A nanobody against the head decoration protein

The surface this nanobody covers on the head decoration protein is mostly loop, with a short piece of strand. It includes a pair of glutamates, an extended stretch running from an aspartate and a lysine into small residues, and a neighbouring proline and leucine. All structures and outcomes here are computed, and none has been checked by experiment.

Target sequence: MTKDIPYNKPSFLHWEGHPTNSRAVLTAGEAFETGELLVFTDKGYEPYKGTELTADATKAPQGVVVAIALEDAAKGGKAACIVRVATVMKDKLTGVAADAFDTGKPLAGFDAHFSRQQIALVTSVEAQRAFK

Starting nanobody: QVQLVESGGGLVQAGGSLRLSCAASGRGVSRYNKGWFRQAPGKEREFVAVVYYVAGYTDYAHSVKGRFTISRDNAKNTVYLQMNSLKPEDTAVYYCAVSRNANGIETWEYWGQGTQVTVSS

Numbering is sequential along each chain, with no antibody scheme applied. At the start, CDR1 forms a salt bridge from R31 to target E36 and rests N33 against G95. In CDR2, Y52, V54 and Y57 lie against target G95 to A97 and K105 to L107, while the backbones of V54 and A55 hydrogen bond to target G95 and K49. CDR3 contributes R100, against target T94 and G95, and N103, which reaches D91. Each design is built on the best one so far, the baseline, and compared with it.

The first design combines S to Q at position 30 in CDR1 with Y to W at position 53, V to P at position 54 and Y to V at position 57 in CDR2. Predicted binding is sharply reduced, and no reliable pose emerges. S30 and Y53 made little contact, but Y57 lay against target A97, K105 and P106, and V54 shared a backbone hydrogen bond with G95. Proline has no amide hydrogen to donate, which makes it a suspect, though the four mutations cannot be separated.

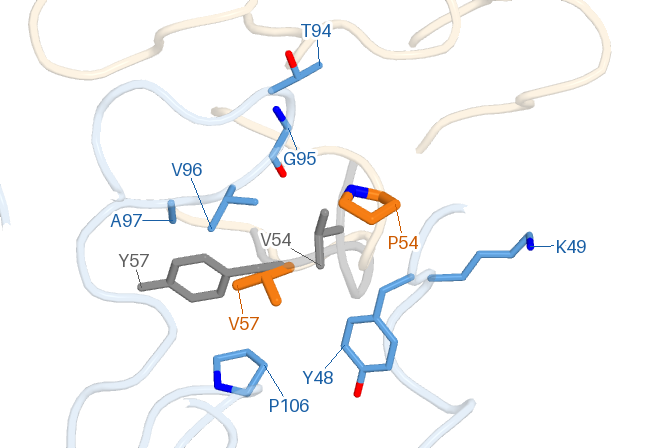
V to P at 54 and Y to V at 57, laid onto the earlier pose near target G95, A97 and P106, with old side chains gray, new ones orange and target residues blue. Dashes in these pictures mark polar contacts in a single prediction; the text follows the consensus of the predictions, so the two can differ.

A to F at position 55 has a strongly negative predicted effect. The alanine holds its backbone against that of target K49, and with phenylalanine the model cannot place the nanobody with confidence. This part of CDR2 may lie too close to the target to fit a ring.

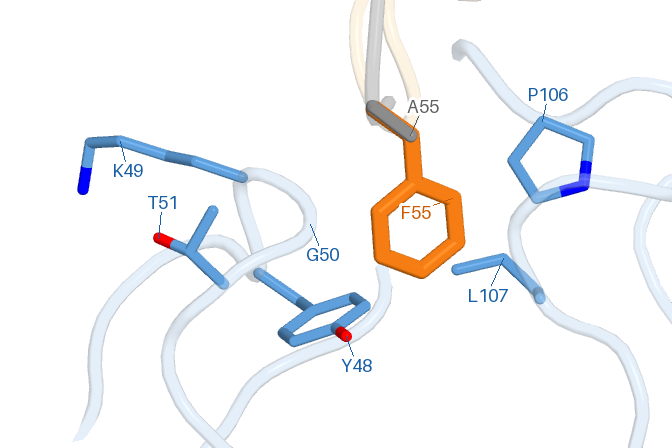
A to F at 55, overlaid on the earlier pose beside target K49, G50 and P106.

A to N, also at position 55, is far inferior by the score. Again a backbone bond to target K49 gives way to an uncertain pose. Since a modest polar side chain fares badly too, the limit is probably one of space.

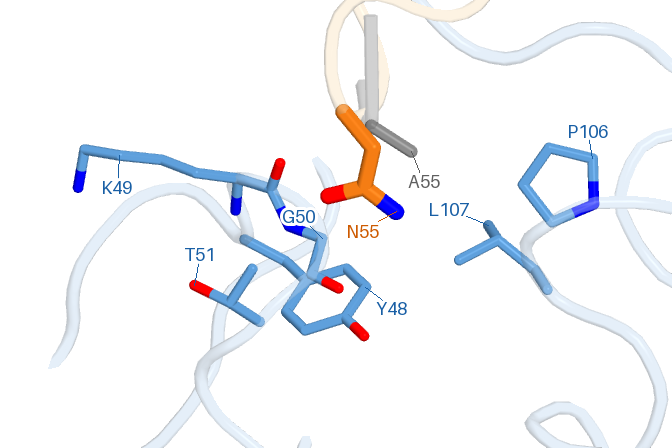
A to N at 55, overlaid on the earlier pose beside target K49, G50 and P106.

Pairing G to H at position 28 with Y to S at position 57 improves predicted binding. The glycine only grazed target E33, whereas histidine lies against it and forms a hydrogen bond, a natural match for a carboxylate. Serine gives up the tyrosine's packing and its bond to target K105. Elsewhere, Y53 and A102 gain backbone bonds to target G95 and D91, and A55 settles against P106. Either mutation could be responsible, and both enter the baseline.

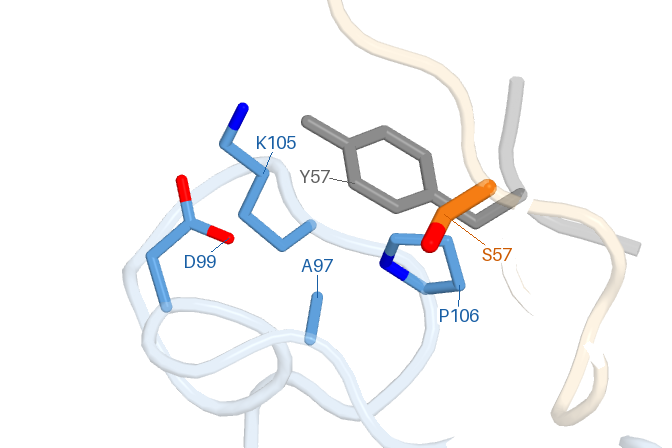
Y to S at 57, with target A97, K105 and P106.

In CDR3, N to V at position 101 is expected to reduce affinity greatly. The asparagine rests on target K92, and with valine no convincing complex forms. A purely hydrophobic group may sit poorly by this charged stretch, though the contacts do not establish that.

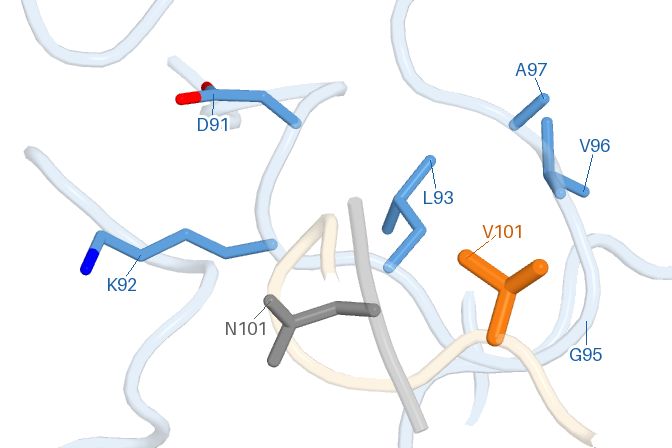
N to V at 101, with target D91, K92 and L93.

With Y to S at position 52, predicted binding falls steeply. The tyrosine covers target A97, and the serine variant has no dependable pose. Serine is presumably too short to supply that nonpolar contact.

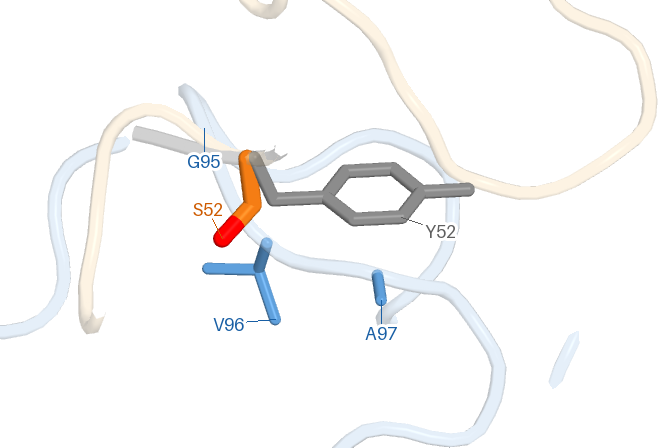
Y to S at 52, laid onto the earlier pose near target G95, V96 and A97.

N to F at position 101 also has a large negative predicted effect. The contact with target K92 is replaced by a doubtful placement of the whole nanobody. Valine and phenylalanine differ in size but both lack a polar group, which may be what they are missing here.

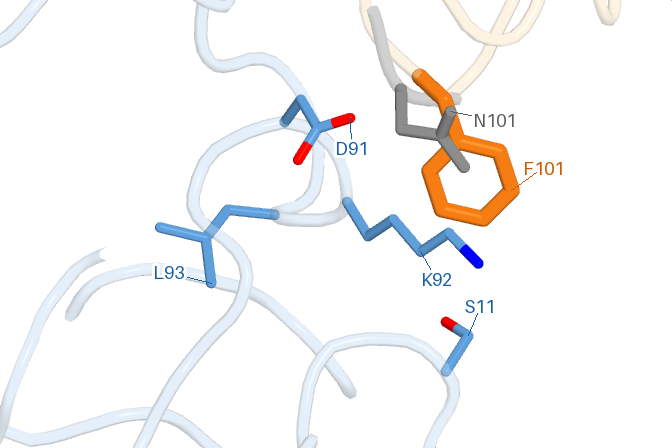
N to F at 101, with target S11, D91 and K92.

N to I at position 33, in CDR1, is expected to enhance affinity. Both residues sit against target G95, but a hydrocarbon plausibly covers a glycine at less cost than an amide that must shed its water. Y52 now also touches target V96, and N101 and A102 close onto D91. The gain belongs to this single mutation, and I33 joins the baseline.

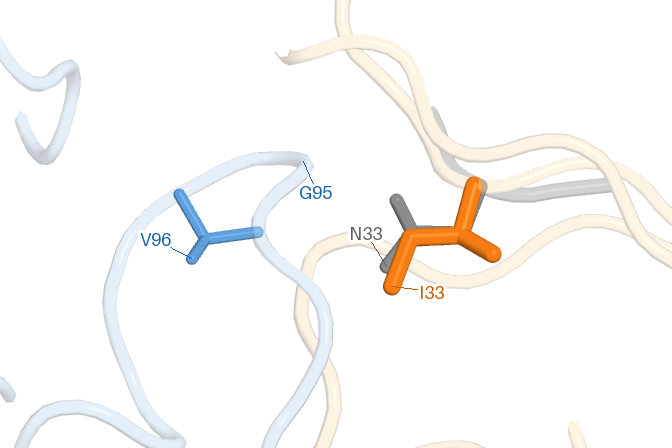
N to I at 33, with target G95 and V96.

The next design carries V to T at position 29, A to G at position 55, N to T at position 101 and N to S at position 103, and it is superior by the score. Position 29 has no steady contact before or after. G55 trades the alanine's packing on target P106 for the backbone bond to K49 seen at the start. T101 stays on target K92 but leaves D91. S103 still hydrogen bonds to D91 and lies against D91 and K92, though it loses the bond to S124, and R100 gains a hydrogen bond to target T94. Smaller side chains may let the backbones meet more easily, but no one mutation can take the credit. All four are carried forward.

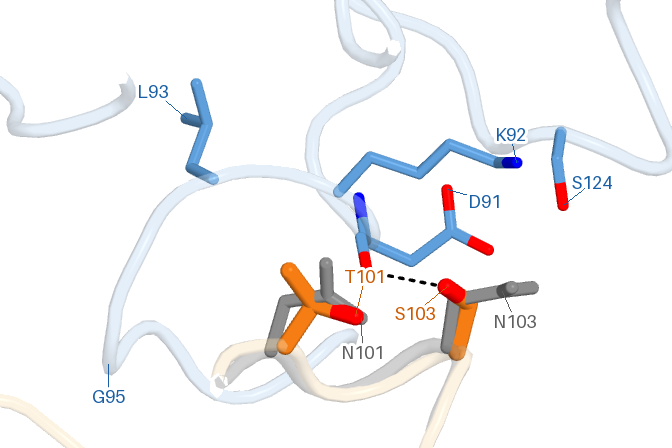
N to S at 103 and N to T at 101, with target D91, K92 and S124.

Predicted binding is greatly reduced by the combination of H to D at position 28, G to A at position 55, T to K at position 101 and S to K at position 103. D28 loses the contact with target E33, as one might expect of like charges. The two lysines, possibly repelled by target K92, fail to hold the D91 and K92 contacts. A55 keeps the bond to target K49 and touches L107, so it looks the least disruptive. The pose shifts, and although Y53 gains a bond to target E36, R31 loses the salt bridge it has by now formed with E33.

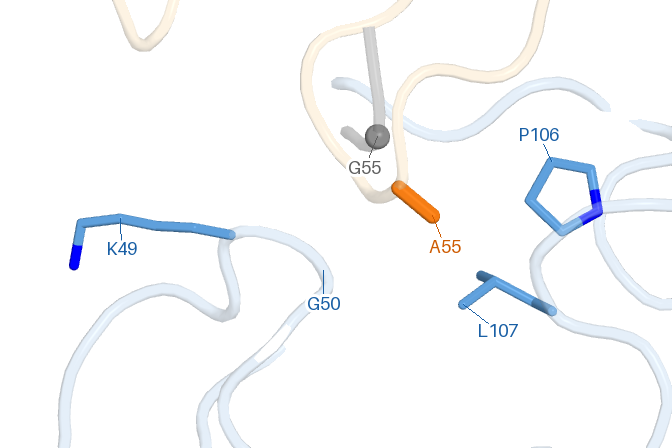
G to A at 55, with target K49, P106 and L107.

A to I at position 102 is much inferior by the score. The alanine nestles among target D91, A97 and A98 and makes a backbone bond to D91, which isoleucine merely brushes. The R31 bridge to target E33 and the G55 bond to K49 also go, suggesting that extra bulk here unseats the other loops.

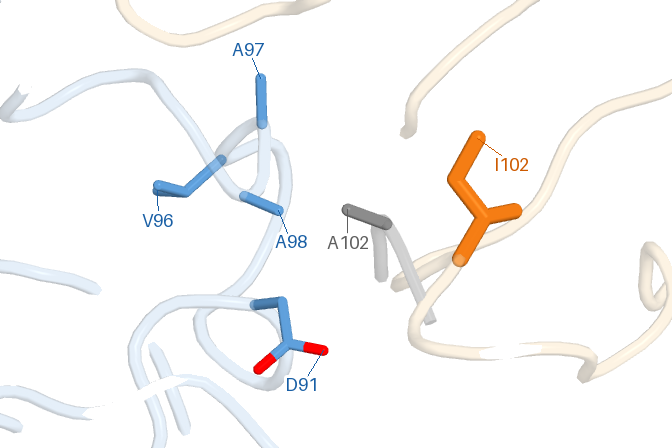
A to I at 102, with target D91, A97 and A98.

For A to V at position 102, the predicted effect is again strongly negative. Valine keeps none of the alanine's contacts, S103 loses its backbone bond to target D91, and R31 leaves E33. Even this smaller branched side chain appears too much for the niche.

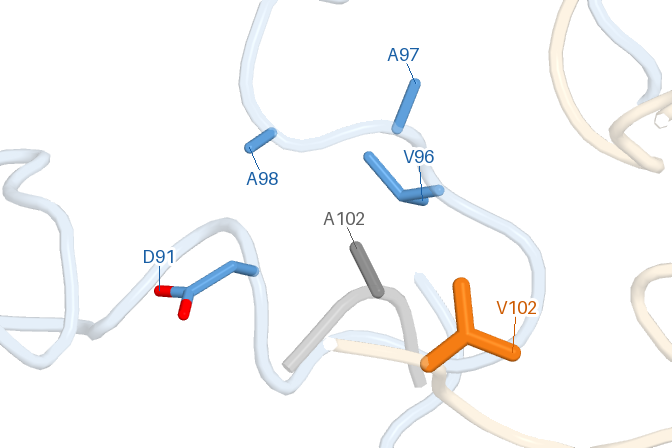
A to V at 102, with target D91, A97 and A98.

R to L at position 27, in CDR1, greatly reduces predicted binding. The arginine only skims target D72, yet the leucine variant has no reliable pose. So faint a contact does not explain the result, although longer-range attraction to the acidic surface could matter.

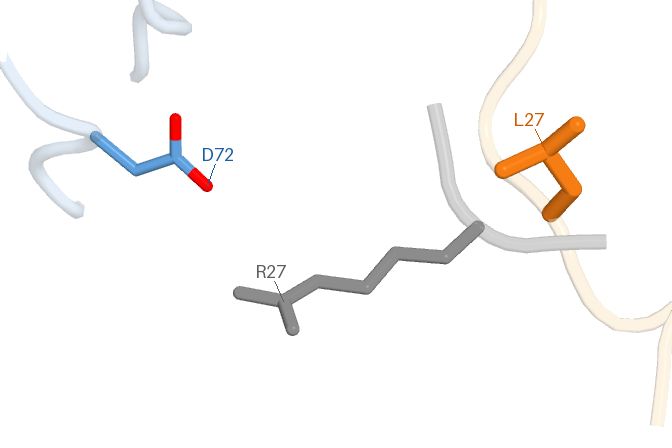
R to L at 27, with target D72.

Another design makes H to M at position 28, Y to H at position 52, Y to D at position 53 and R to K at position 100, and is expected to reduce affinity substantially. M28 touches target E33 without the hydrogen bond, H52 stays on A97, and D53 keeps the backbone bond to G95 but not the packing. K100 remains on target T94 and G95, exchanging the arginine's side-chain bonds to S11 and T94 for one to the T34 backbone. The R31 bridge to target E33 and the G55 bond to K49 disappear. Several losses may add up here.

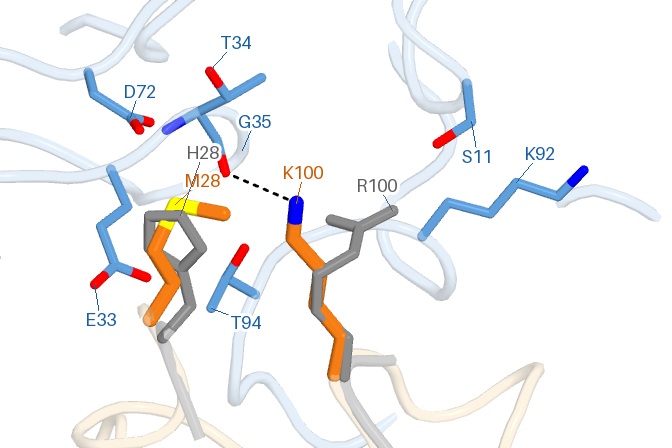
R to K at 100 and H to M at 28, with target S11, E33, T34 and T94.

T to Y at position 101 reduces predicted binding, though less severely. Tyrosine extends the packing from target K92 to L93 and T94, so more contact does not bring a better outcome. The contacts leave the loss unexplained, but this position seems to prefer a side chain that is both compact and polar.

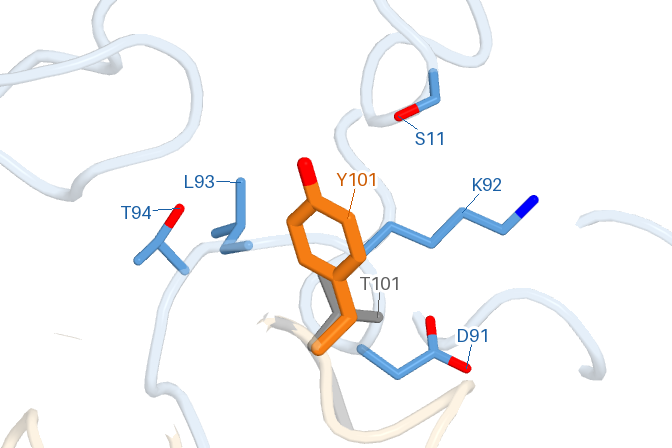
T to Y at 101, with target K92, L93 and T94.

R to Y at position 100 has a large negative predicted effect. Tyrosine keeps the packing on target T94 and the backbone bond to G95, but it bonds to E33 in place of S11 and T94, and G55 loses its bond to K49. Arginine's long reach and multiple hydrogen bond donors are probably hard to replace.

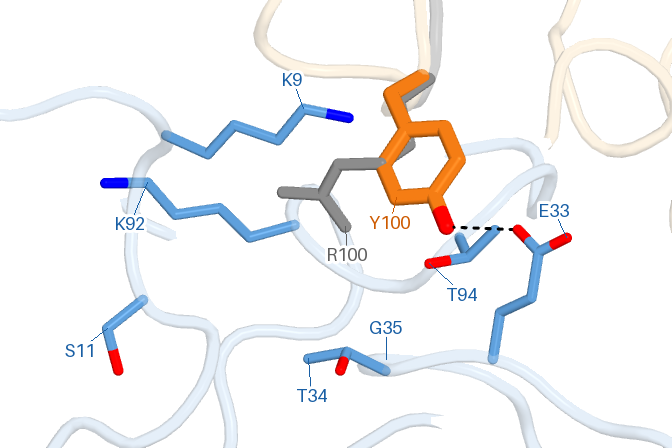
R to Y at 100, with target S11, E33 and T94.

Y to W at position 52 together with S to A at position 103 is far inferior by the score, and the pose becomes uncertain. Tryptophan may be too broad for the tyrosine's place on target A97, and alanine removes a hydroxyl beside D91. Either could account for the loss.

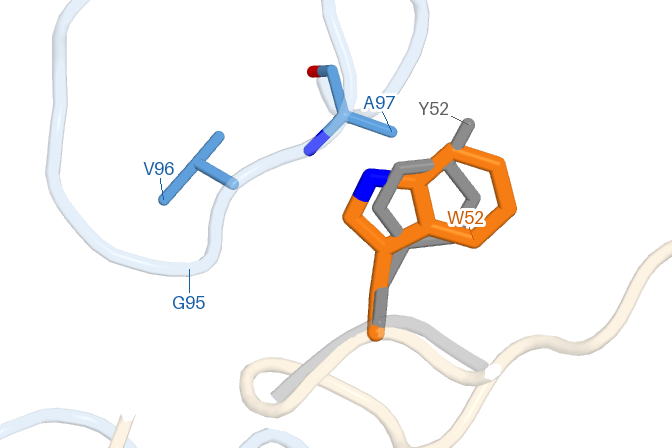
Y to W at 52, laid onto the earlier pose near target G95, V96 and A97.

With G to Q at position 55, predicted binding drops markedly. Glutamine lies against target G50 and P106, but the backbone bond to K49 is gone. As with phenylalanine and asparagine, a side chain larger than alanine seems to keep the backbones apart.

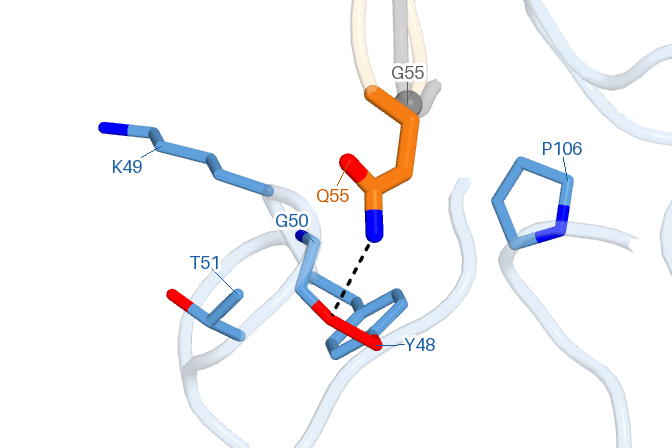
G to Q at 55, with target K49, G50 and P106.

The best design overall is therefore the ninth, carrying H28, T29, I33, G55, S57, T101 and S103. It is far superior to the start by the score, and its interface is predicted with confidence.

Final nanobody: QVQLVESGGGLVQAGGSLRLSCAASGRHTSRYIKGWFRQAPGKEREFVAVVYYVGGSTDYAHSVKGRFTISRDNAKNTVYLQMNSLKPEDTAVYYCAVSRTASGIETWEYWGQGTQVTVSS

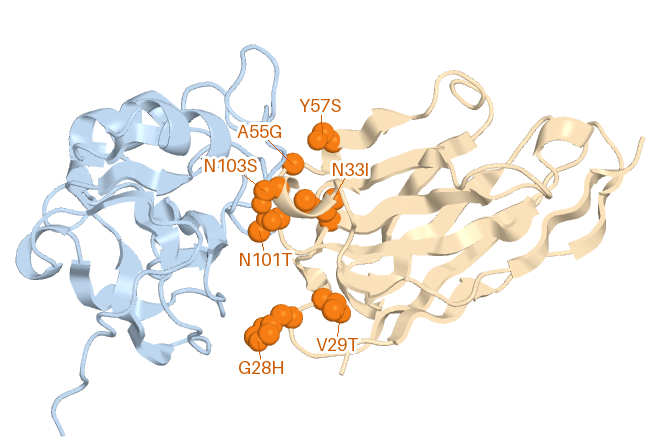
The whole final complex, with the target pale blue, the nanobody pale orange and side chains that differ from the start as orange spheres.

The predictions favor a binder that lays its backbone closely along the target: Y53, V54 and R100 against target G95, G55 against K49, and A102 and S103 against D91. Around that core, they favor isoleucine at 33, tyrosine at 52 and valine at 54 to cover target G95 to A97 and L107. Arginine at 100 suits target S11 and T94, while H28 and R31 supply hydrogen bonds and positive charge to the acidic patch of E33 and E36. Position 55 does best as glycine or alanine, 102 as alanine, and 101 and 103 as small, uncharged polar residues. The predictions argue against added bulk at 55 or 102, purely hydrophobic residues at 101 and replacing R27, and more tentatively against an acid facing target E33 or lysines beside target K92.